An exposed phenylalanine lies on the strands of the target, Sigma 54 modulation factor, with an arginine, a tyrosine and a methionine nearby and more charged side chains around them. The binder is a nanobody modelled against this surface. All structures and binding outcomes described here come from computation, and none has been measured.

Target sequence: MQIEITGNVEITEGMVSFISHKMSKLERLHPSANYARVSVKVENDHQEVMAFIFDTSGKEVIAKAKGSDAYEATDRMVDVAARQLAKCGGKKGKGKGKVKIDFGE

Starting nanobody: QVQLVESGGGLVQPGGSLRLSCAASGFTFSNYDMNWYRQVPGQGLEWVTSITTKDNTFYADSVKGRFTVSRDNPKSTVSLQMNSLKPEDTGVYYCMALDAINFEDYHWGQGTQVTVSS

Predicted structure:
């Protein structure tokens, strides 16, 4: 899975390694999930991690979670993503023809 | 009203080049990461390339070294230079604008056809 990480703060090498490791577990369970964007947002008293996950069946999943730091928020976000990918059925959908604004909406 | 309009598609022989453009309106372009996707016949929609709000670029392995993405924030455009085109690059190419922080805020274009055939 190719992963791109952005945020309103500097993204450290430690954060990149941790996020990439946690996202690799999703790829093992959902091998069609081949691209993800991750954003890290620092607020006054918590951190929020959000992922946009795109799979080759034409489905997209948006997962977000909060934590006291980016590591906790990432763990929680991955759990949300796993549940949402499971709800999509995991099978190749009919989405090949749904090219306009309907992808993942 | 948000609009993304792709252009520059067409028919080209293998080894040829095309330059796609995507013109954006109705949102603050400089706040969005810009992306190119393609619908390849017989396959799902696949990610091709992205350019961030900081001009960092990322490419799918299948296009690295052949494709170059760029953006012009004053003109609210993103471009895709496609060189050394292969039949496998045939498909409908879409631009997609994604808010760099809030991924629930995104918009798709209508697509432009690229056909690579002898």
């Amino acid at each position: 899975m190719q992963i791109e990480i952005t945020g309103n703060v500097e993204i450290t090498e430690g954060m990149v390694s941790f996020i990439s490791h946690k996202m690799s577990k999703l790829e093992r369970l959902h091998p069609s999930a081949n691209y993800a964007r991750v954003s890290v947002k620092v607020e006054n008293d918590h951190q929020e991690v959000m992922a946009f996950i795109f799979d080759t069946s034409g489905k997209e999943v948006i997962a977000k979670a909060k934590g006291s730091d980016a590591y906790e928020a990432t763990d929680r976000m991955v759990d949300v993503a796993a549940r949402q990918l499971a709800k999509c059925g995991g099978k190749k959908g009919k989405g090949k023809g749904k090219v306009k604004i309907d992808f993942g909406e | 009203q948000v609009q993304l309009v792709e252009s520059g598609g067409g028919l080209v022989q293998p080894g040829g080049s095309l330059r796609l453009s995507c013109a954006a309106s109705g949102f603050t372009f400089s706040n969005y990461d810009m992306n190119w996707y393609r619908q390849v016949p017989g396959q799902g929609l696949e990610w091709v390339t992205s350019i961030t709000t900081k001009d960092n670029t990322f490419y799918a392995d299948s296009v690295k070294g052949r494709f170059t993405v760029s953006r012009d924030n004053p003109k609210s455009t993103v471009s895709l230079q496609m060189n050394s085109l292969k039949p496998e690059d045939t498909g409908v190419y879409y631009c997609m604008a994604l808010d760099a922080i809030n991924f629930e805020d995104y918009h798709w274009g209508q697509g432009t056809q690229v056909t690579v055939s002898s």

Residues are numbered sequentially along each chain, not by an antibody scheme. Each candidate carries mutations in the binder and is compared with its parent, the best design so far.

## Candidate 1: S50R

The binder's S50, in CDR2, hydrogen-bonds to target Y35. Once S50R is in place, the binder is predicted to bind far more loosely. The variant has no reliable pose, but a long, charged arginine plausibly fits badly where serine sat, especially near target R37. The parent stays.

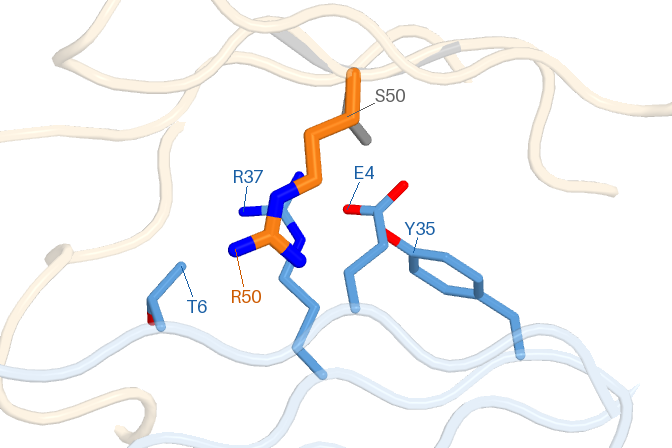
S50R laid onto the parent's pose, with the old side chain gray, the new one orange, and target E4, T6, Y35 and R37 blue. The close-ups each come from a single predicted structure, whose polar contacts are dashed; only those that persist from model to model count as bonds in the text.

## Candidate 2: S50R and E104S

S50R again replaces the partner of target Y35, while E104S removes a CDR3 glutamate that touches target M50 and I62 and forms a salt bridge with K64. The pair is expected to weaken the complex greatly and is dropped. The new contacts are uncertain, and since S50R is very damaging alone, the effect of E104S cannot be separated.

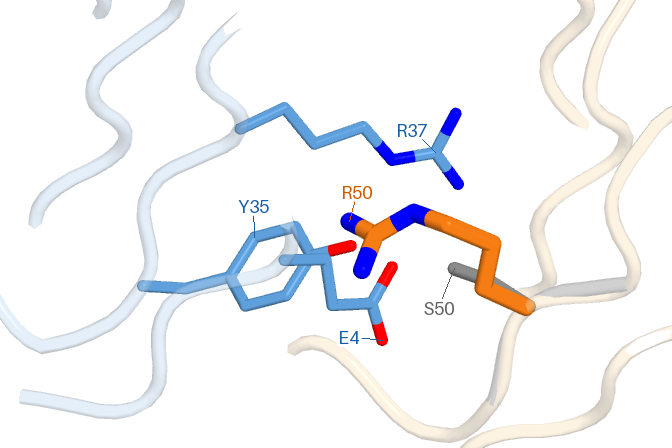
S50R overlaid on the parent's pose, near target E4, Y35 and R37.

## Candidate 3: L98S and I101G

In CDR3, L98 rests against target R37 and F52, while I101 touches target G7 and K41 and makes a backbone hydrogen bond to S39. The binder bearing L98S and I101G is predicted to stick far worse than the parent, which stays. No dependable pose emerges. Both mutations remove hydrophobic bulk, and glycine may also loosen the loop, so either could be responsible.

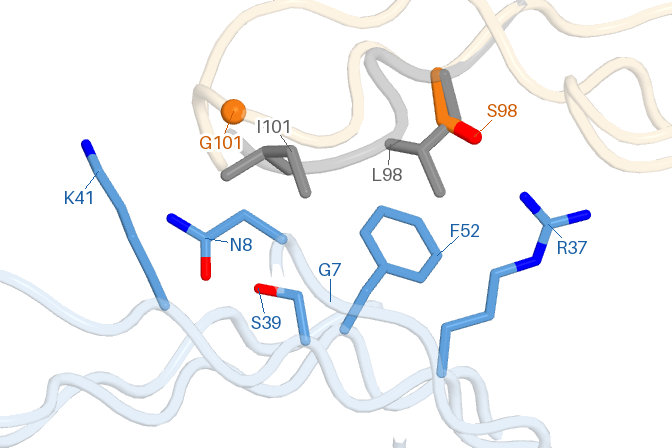
L98S and I101G laid onto the parent's pose, with target G7, R37, S39, K41 and F52.

## Candidate 4: Y59W and Y106E

The binder's Y59, in CDR2, only grazes target Q2. Its Y106, in CDR3, lies against target F52 and hydrogen-bonds to E60. With Y59W and Y106E, the binder is computed to bind about as before, and neither is kept.

W59 brushes target N34, and E106 finds no lasting partner. The pose shifts: binder Y37 trades target F54 for a hydrogen bond to E60, binder W47 trades target Y35 for a backbone bond to G58, and binder F58 leaves target E4. Gains and losses may roughly cancel.

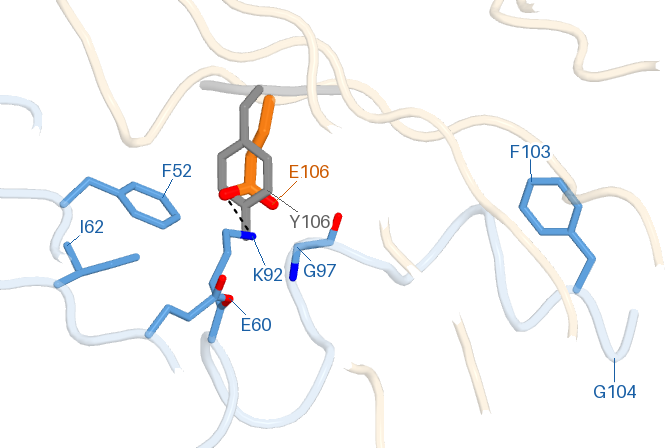
Y106E with target F52, E60 and I62.

## Candidate 5: F58L

The ring of F58, in CDR2, leans on target E4. F58L is expected to weaken the complex, so it is set aside. The leucine cannot be placed with confidence, but its branched shape may cover this surface less well than a flat ring.

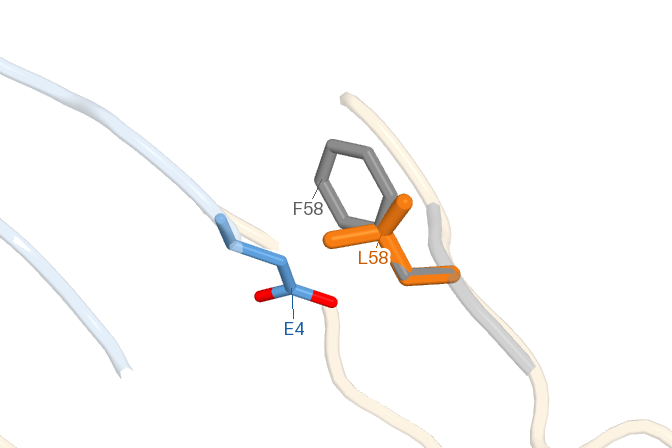
F58L overlaid on the parent's pose beside target E4.

## Candidate 6: S50D and Y106F

S50D replaces the serine bonded to target Y35. Y106F keeps the ring that meets target F52 and E60 but removes its hydroxyl. The binder bearing both is predicted to hold far worse than the parent and is discarded. With the pose unresolved, possible causes include a poorly accommodated charge at position 50 and loss of the hydrogen bond to target E60.

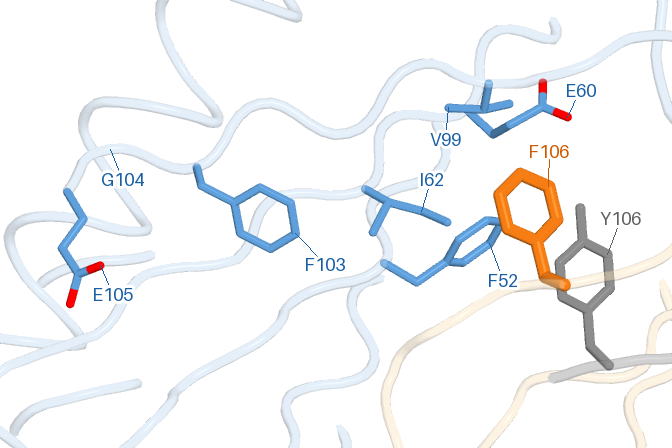
Y106F with target F52, E60 and I62.

## Candidate 7: F103Y

The binder's F103, in CDR3, nestles among target R37, V38, S39, M50, A51 and F52. Once F103Y adds a hydroxyl, predicted binding is far looser, and the parent stays. There is no trustworthy pose, but the pocket probably lacks room or a hydrogen-bonding partner for the extra group.

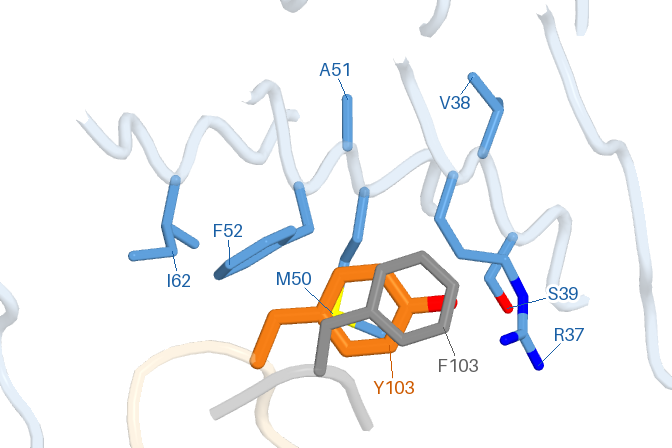
F103Y among target R37, V38, S39, M50, A51 and F52.

## Candidate 8: N35R

N35, in CDR1, makes only glancing contact with target Y35. N35R is expected to weaken the complex severely and is dropped. Its contacts are unknown, though arginine may crowd the interface or repel target R37. A residue that touches little does not necessarily have space to grow.

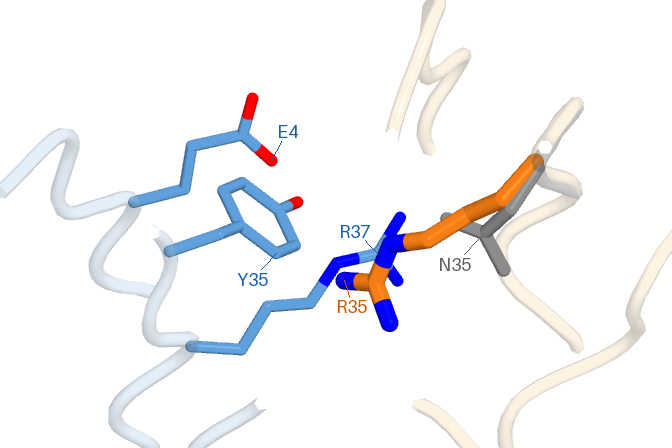
N35R laid onto the parent's pose, with target E4, Y35 and R37.

## Candidate 9: E104W

E104W puts a large aromatic group in place of the glutamate that pairs with target K64 and touches M50 and I62. This binder is predicted to stick far worse than the parent and is not kept. No clear pose results, and either lost charge or added bulk could explain the decline.

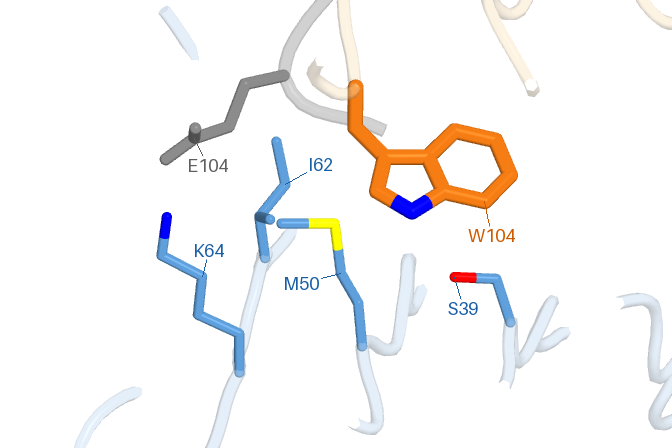
E104W overlaid on the parent's pose, with target M50, I62 and K64.

## Candidate 10: E104L

E104L replaces the same partner of target K64 with a hydrophobic side chain closer to its size. With leucine there, modelled binding is far looser, and the parent stays. The pose is again uncertain, but bulk now seems a less likely explanation than the missing salt bridge.

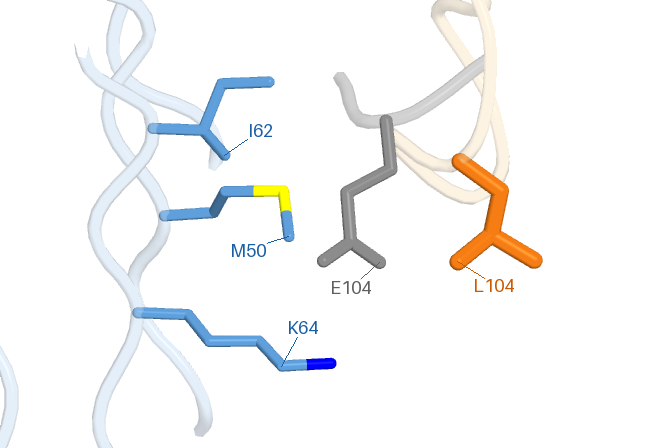
E104L laid onto the parent's pose beside target M50, I62 and K64.

## Candidate 11: F58Y and N102D

F58Y adds a hydroxyl to the ring beside target E4, and N102D charges a CDR3 residue that skims target M50. Together they are expected to strengthen the complex, and this candidate becomes the parent.

Y58 hydrogen-bonds to target E4 and also touches Q2 and Y35, while D102 still hardly reaches target M50. Elsewhere, binder Y37 meets target E60 and binder N56 meets target E4. The contacts point toward the tyrosine, although neither mutation is tested alone.

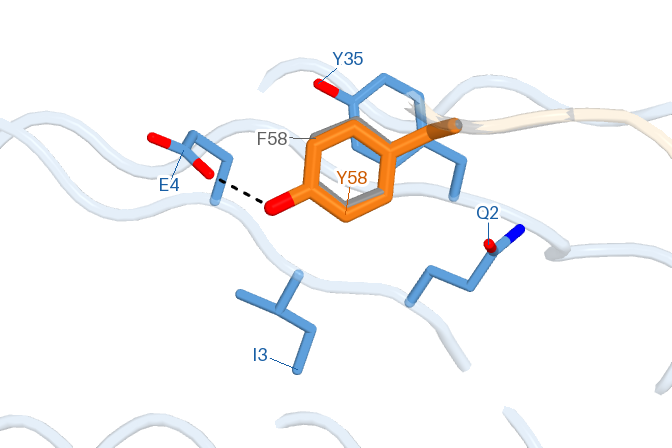
F58Y with target Q2, E4 and Y35, the old binder laid onto the new pose.

## Candidate 12: Y58K

Y58K exchanges the tyrosine spanning target Q2, E4 and Y35 for lysine. The resulting binder is predicted to stick far worse than the parent, so Y58 stays. No reliable pose is found. Lysine could in principle pair with target E4, but it probably cannot replace the ring's broad contact.

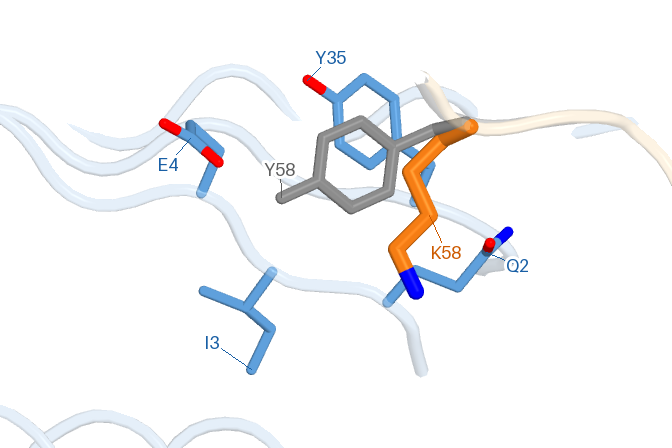
Y58K overlaid on the parent's pose, with target Q2, E4 and Y35.

## Candidate 13: Y59E and L98P

In this parent, Y59 makes a backbone hydrogen bond to target Q2, and L98 sits against target F52. Once Y59E and L98P are introduced, computed binding is far looser, and both are dropped. The pose is undetermined. Proline may distort CDR3, though the new charge in CDR2 could also contribute.

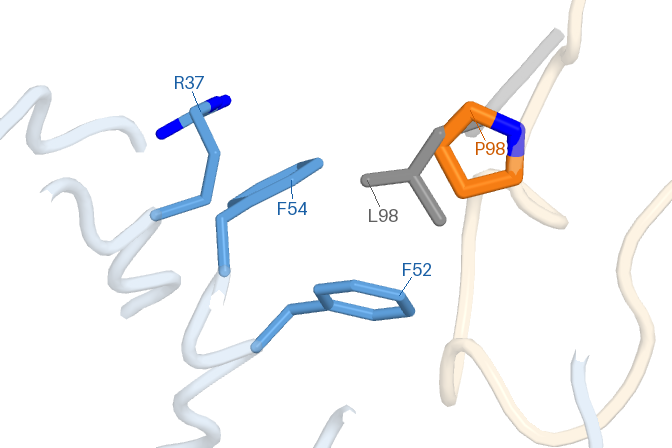
L98P laid onto the parent's pose, with target R37, F52 and F54.

## Candidate 14: E104H

The binder's E104 still touches target M50 and pairs with K64. E104H is expected to weaken the complex greatly, leaving the parent in place. The geometry is uncertain, but histidine, polar yet usually neutral, presumably cannot supply the negative charge that suits the target's lysine.

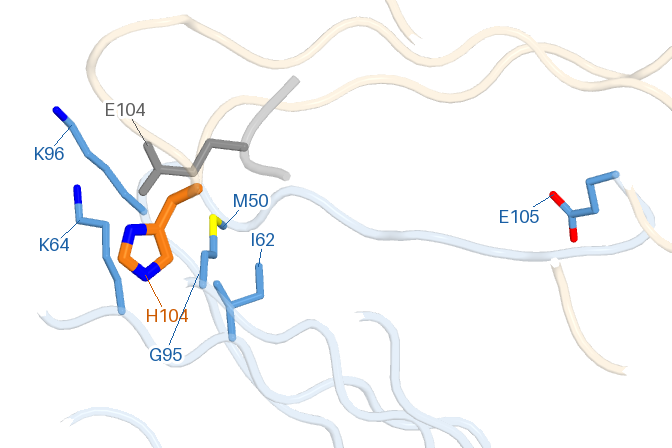
E104H with target M50, I62 and K64.

## Candidate 15: Y106R

The binder's Y106 now rests on target I101, near the end of that chain. The binder bearing Y106R is predicted to stick better than the parent and replaces it.

R106 lies along target E60 and I62 and forms a salt bridge with E60, a likely source of the gain. Binder T52 also gains a hydrogen bond to target E4, and binder W47 reaches target D55, while binder Y37 leaves target E60.

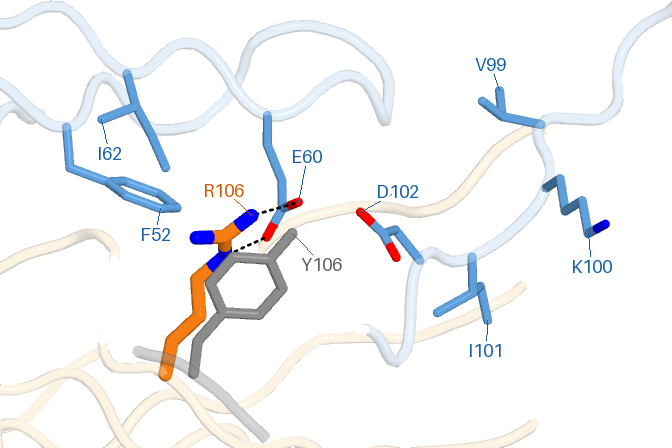
Y106R with target F52, E60, I62 and I101.

## Candidate 16: K54R and Y58F

K54, in CDR2, lightly brushes target E4, I5 and T6, while Y58 touches target Q2 and Y35 and hydrogen-bonds to E4. With K54R and Y58F, predicted binding is far looser, and neither is kept.

R54 forms a salt bridge with target E4, but F58 retains only target Q2 and Y35, and binder T52 loses its bond to E4. The lost hydrogen bonds may outweigh the new charge pair, although the two mutations are not separated.

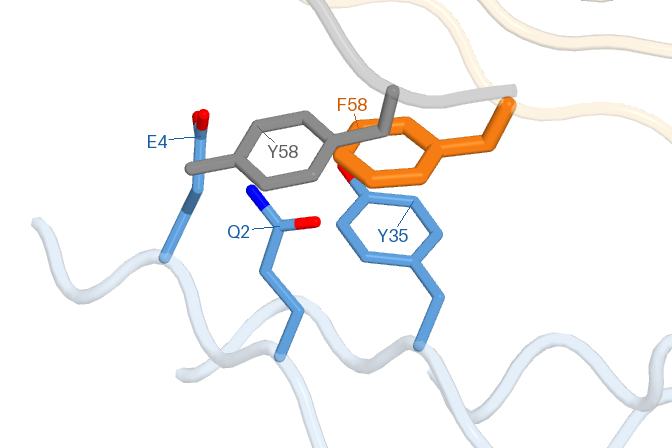
Y58F with target Q2, E4 and Y35.

## Candidate 17: E104D

E104D shortens the acid that touches target M50 and pairs with K64. It is expected to leave the complex about as strong as before, so the parent stays. D104 keeps the salt bridge but loses target M50, and binder W47 loses target D55. Alongside the other substitutions here, this suggests that charge matters more than length.

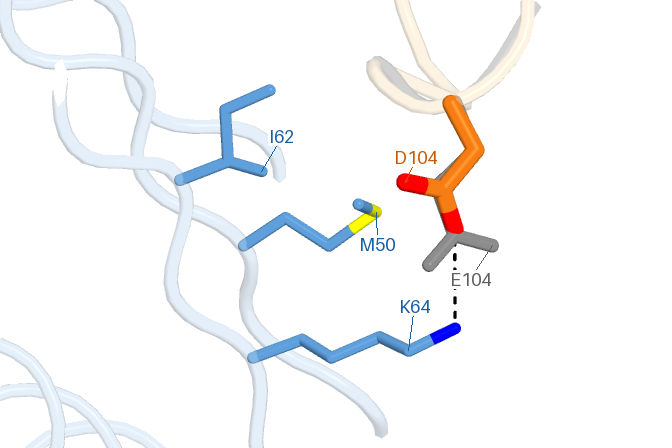
E104D with target M50, I62 and K64.

## Candidate 18: D102Y and R106K

The binder's D102 scarcely contacts target M50, while its R106 lies on target I62 and pairs with E60. The binder bearing D102Y and R106K is predicted to stick worse than the parent and is dropped.

Y102 meets target K41, and K106 keeps the salt bridge without arginine's packing. Framework contacts rearrange, and binder T52 and N56 both lose target E4. These losses may explain the decline, but neither mutation can be singled out.

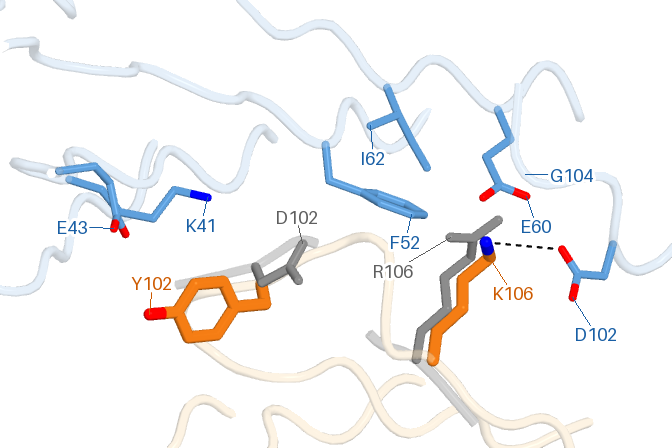
D102Y and R106K with target K41, F52, E60 and I62.

## Candidate 19: F103L

F103L puts a smaller hydrophobic residue in place of the ring surrounded by target R37, V38, S39, M50, A51 and F52. Once it is introduced, the binder is predicted to bind more tightly, and the mutation is kept.

L103 gives up target V38 and F52 but retains the rest, and the pose shifts. Binder D33 gains a hydrogen bond to target Y35, binder Y37 leaves target F54 to bond with E60, and binder W47 loses target Y35 and D55. Leucine may let the nanobody settle into a better overall fit.

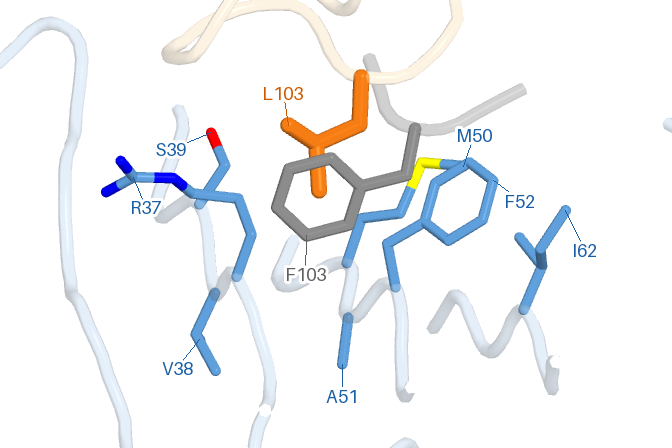
F103L among target R37, V38, S39, M50, A51 and F52.

## The resulting design

Candidate 19 is the best overall. It carries F58Y, N102D, F103L and Y106R, has a confidently modelled interface, and is predicted to bind far better than the starting nanobody.

Final sequence: QVQLVESGGGLVQPGGSLRLSCAASGFTFSNYDMNWYRQVPGQGLEWVTSITTKDNTYYADSVKGRFTVSRDNPKSTVSLQMNSLKPEDTGVYYCMALDAIDLEDRHWGQGTQVTVSS

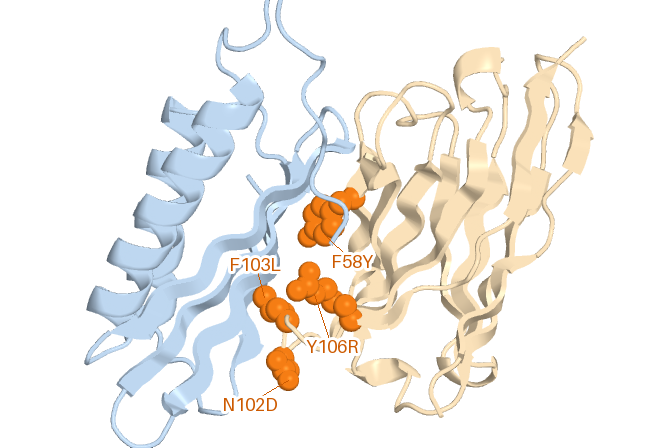
The final complex, with the target pale blue, the binder pale orange and the side chains that differ from the start as orange spheres.

## What the predictions favor

At the centre, the predictions favor hydrophobic CDR3 side chains: M96 and L98 against target F52, and leucine at 103 between target R37 and M50. Binder A100 and I101 secure the loop through backbone hydrogen bonds to target T6 and S39.

Around this core they favor complementary charges, most clearly an acid at 104 for target K64. In the final model, binder D33 also pairs with target R37, and binder D102 with target K41. Arginine is favored at 106, although it ends up against target F52, with binder Y37 engaging target E60. In CDR2, the preferred arrangement has a small serine at 50 and a tyrosine at 58 that joins T52 and N56 in hydrogen-bonding to target E4.

The changes to avoid in the binder are arginine at 35 or 50, leucine or lysine at 58, tyrosine at 103 and loss of the negative charge at 104. Serine or proline at 98 and glycine at 101 also look unfavorable, though that evidence comes only from paired mutations.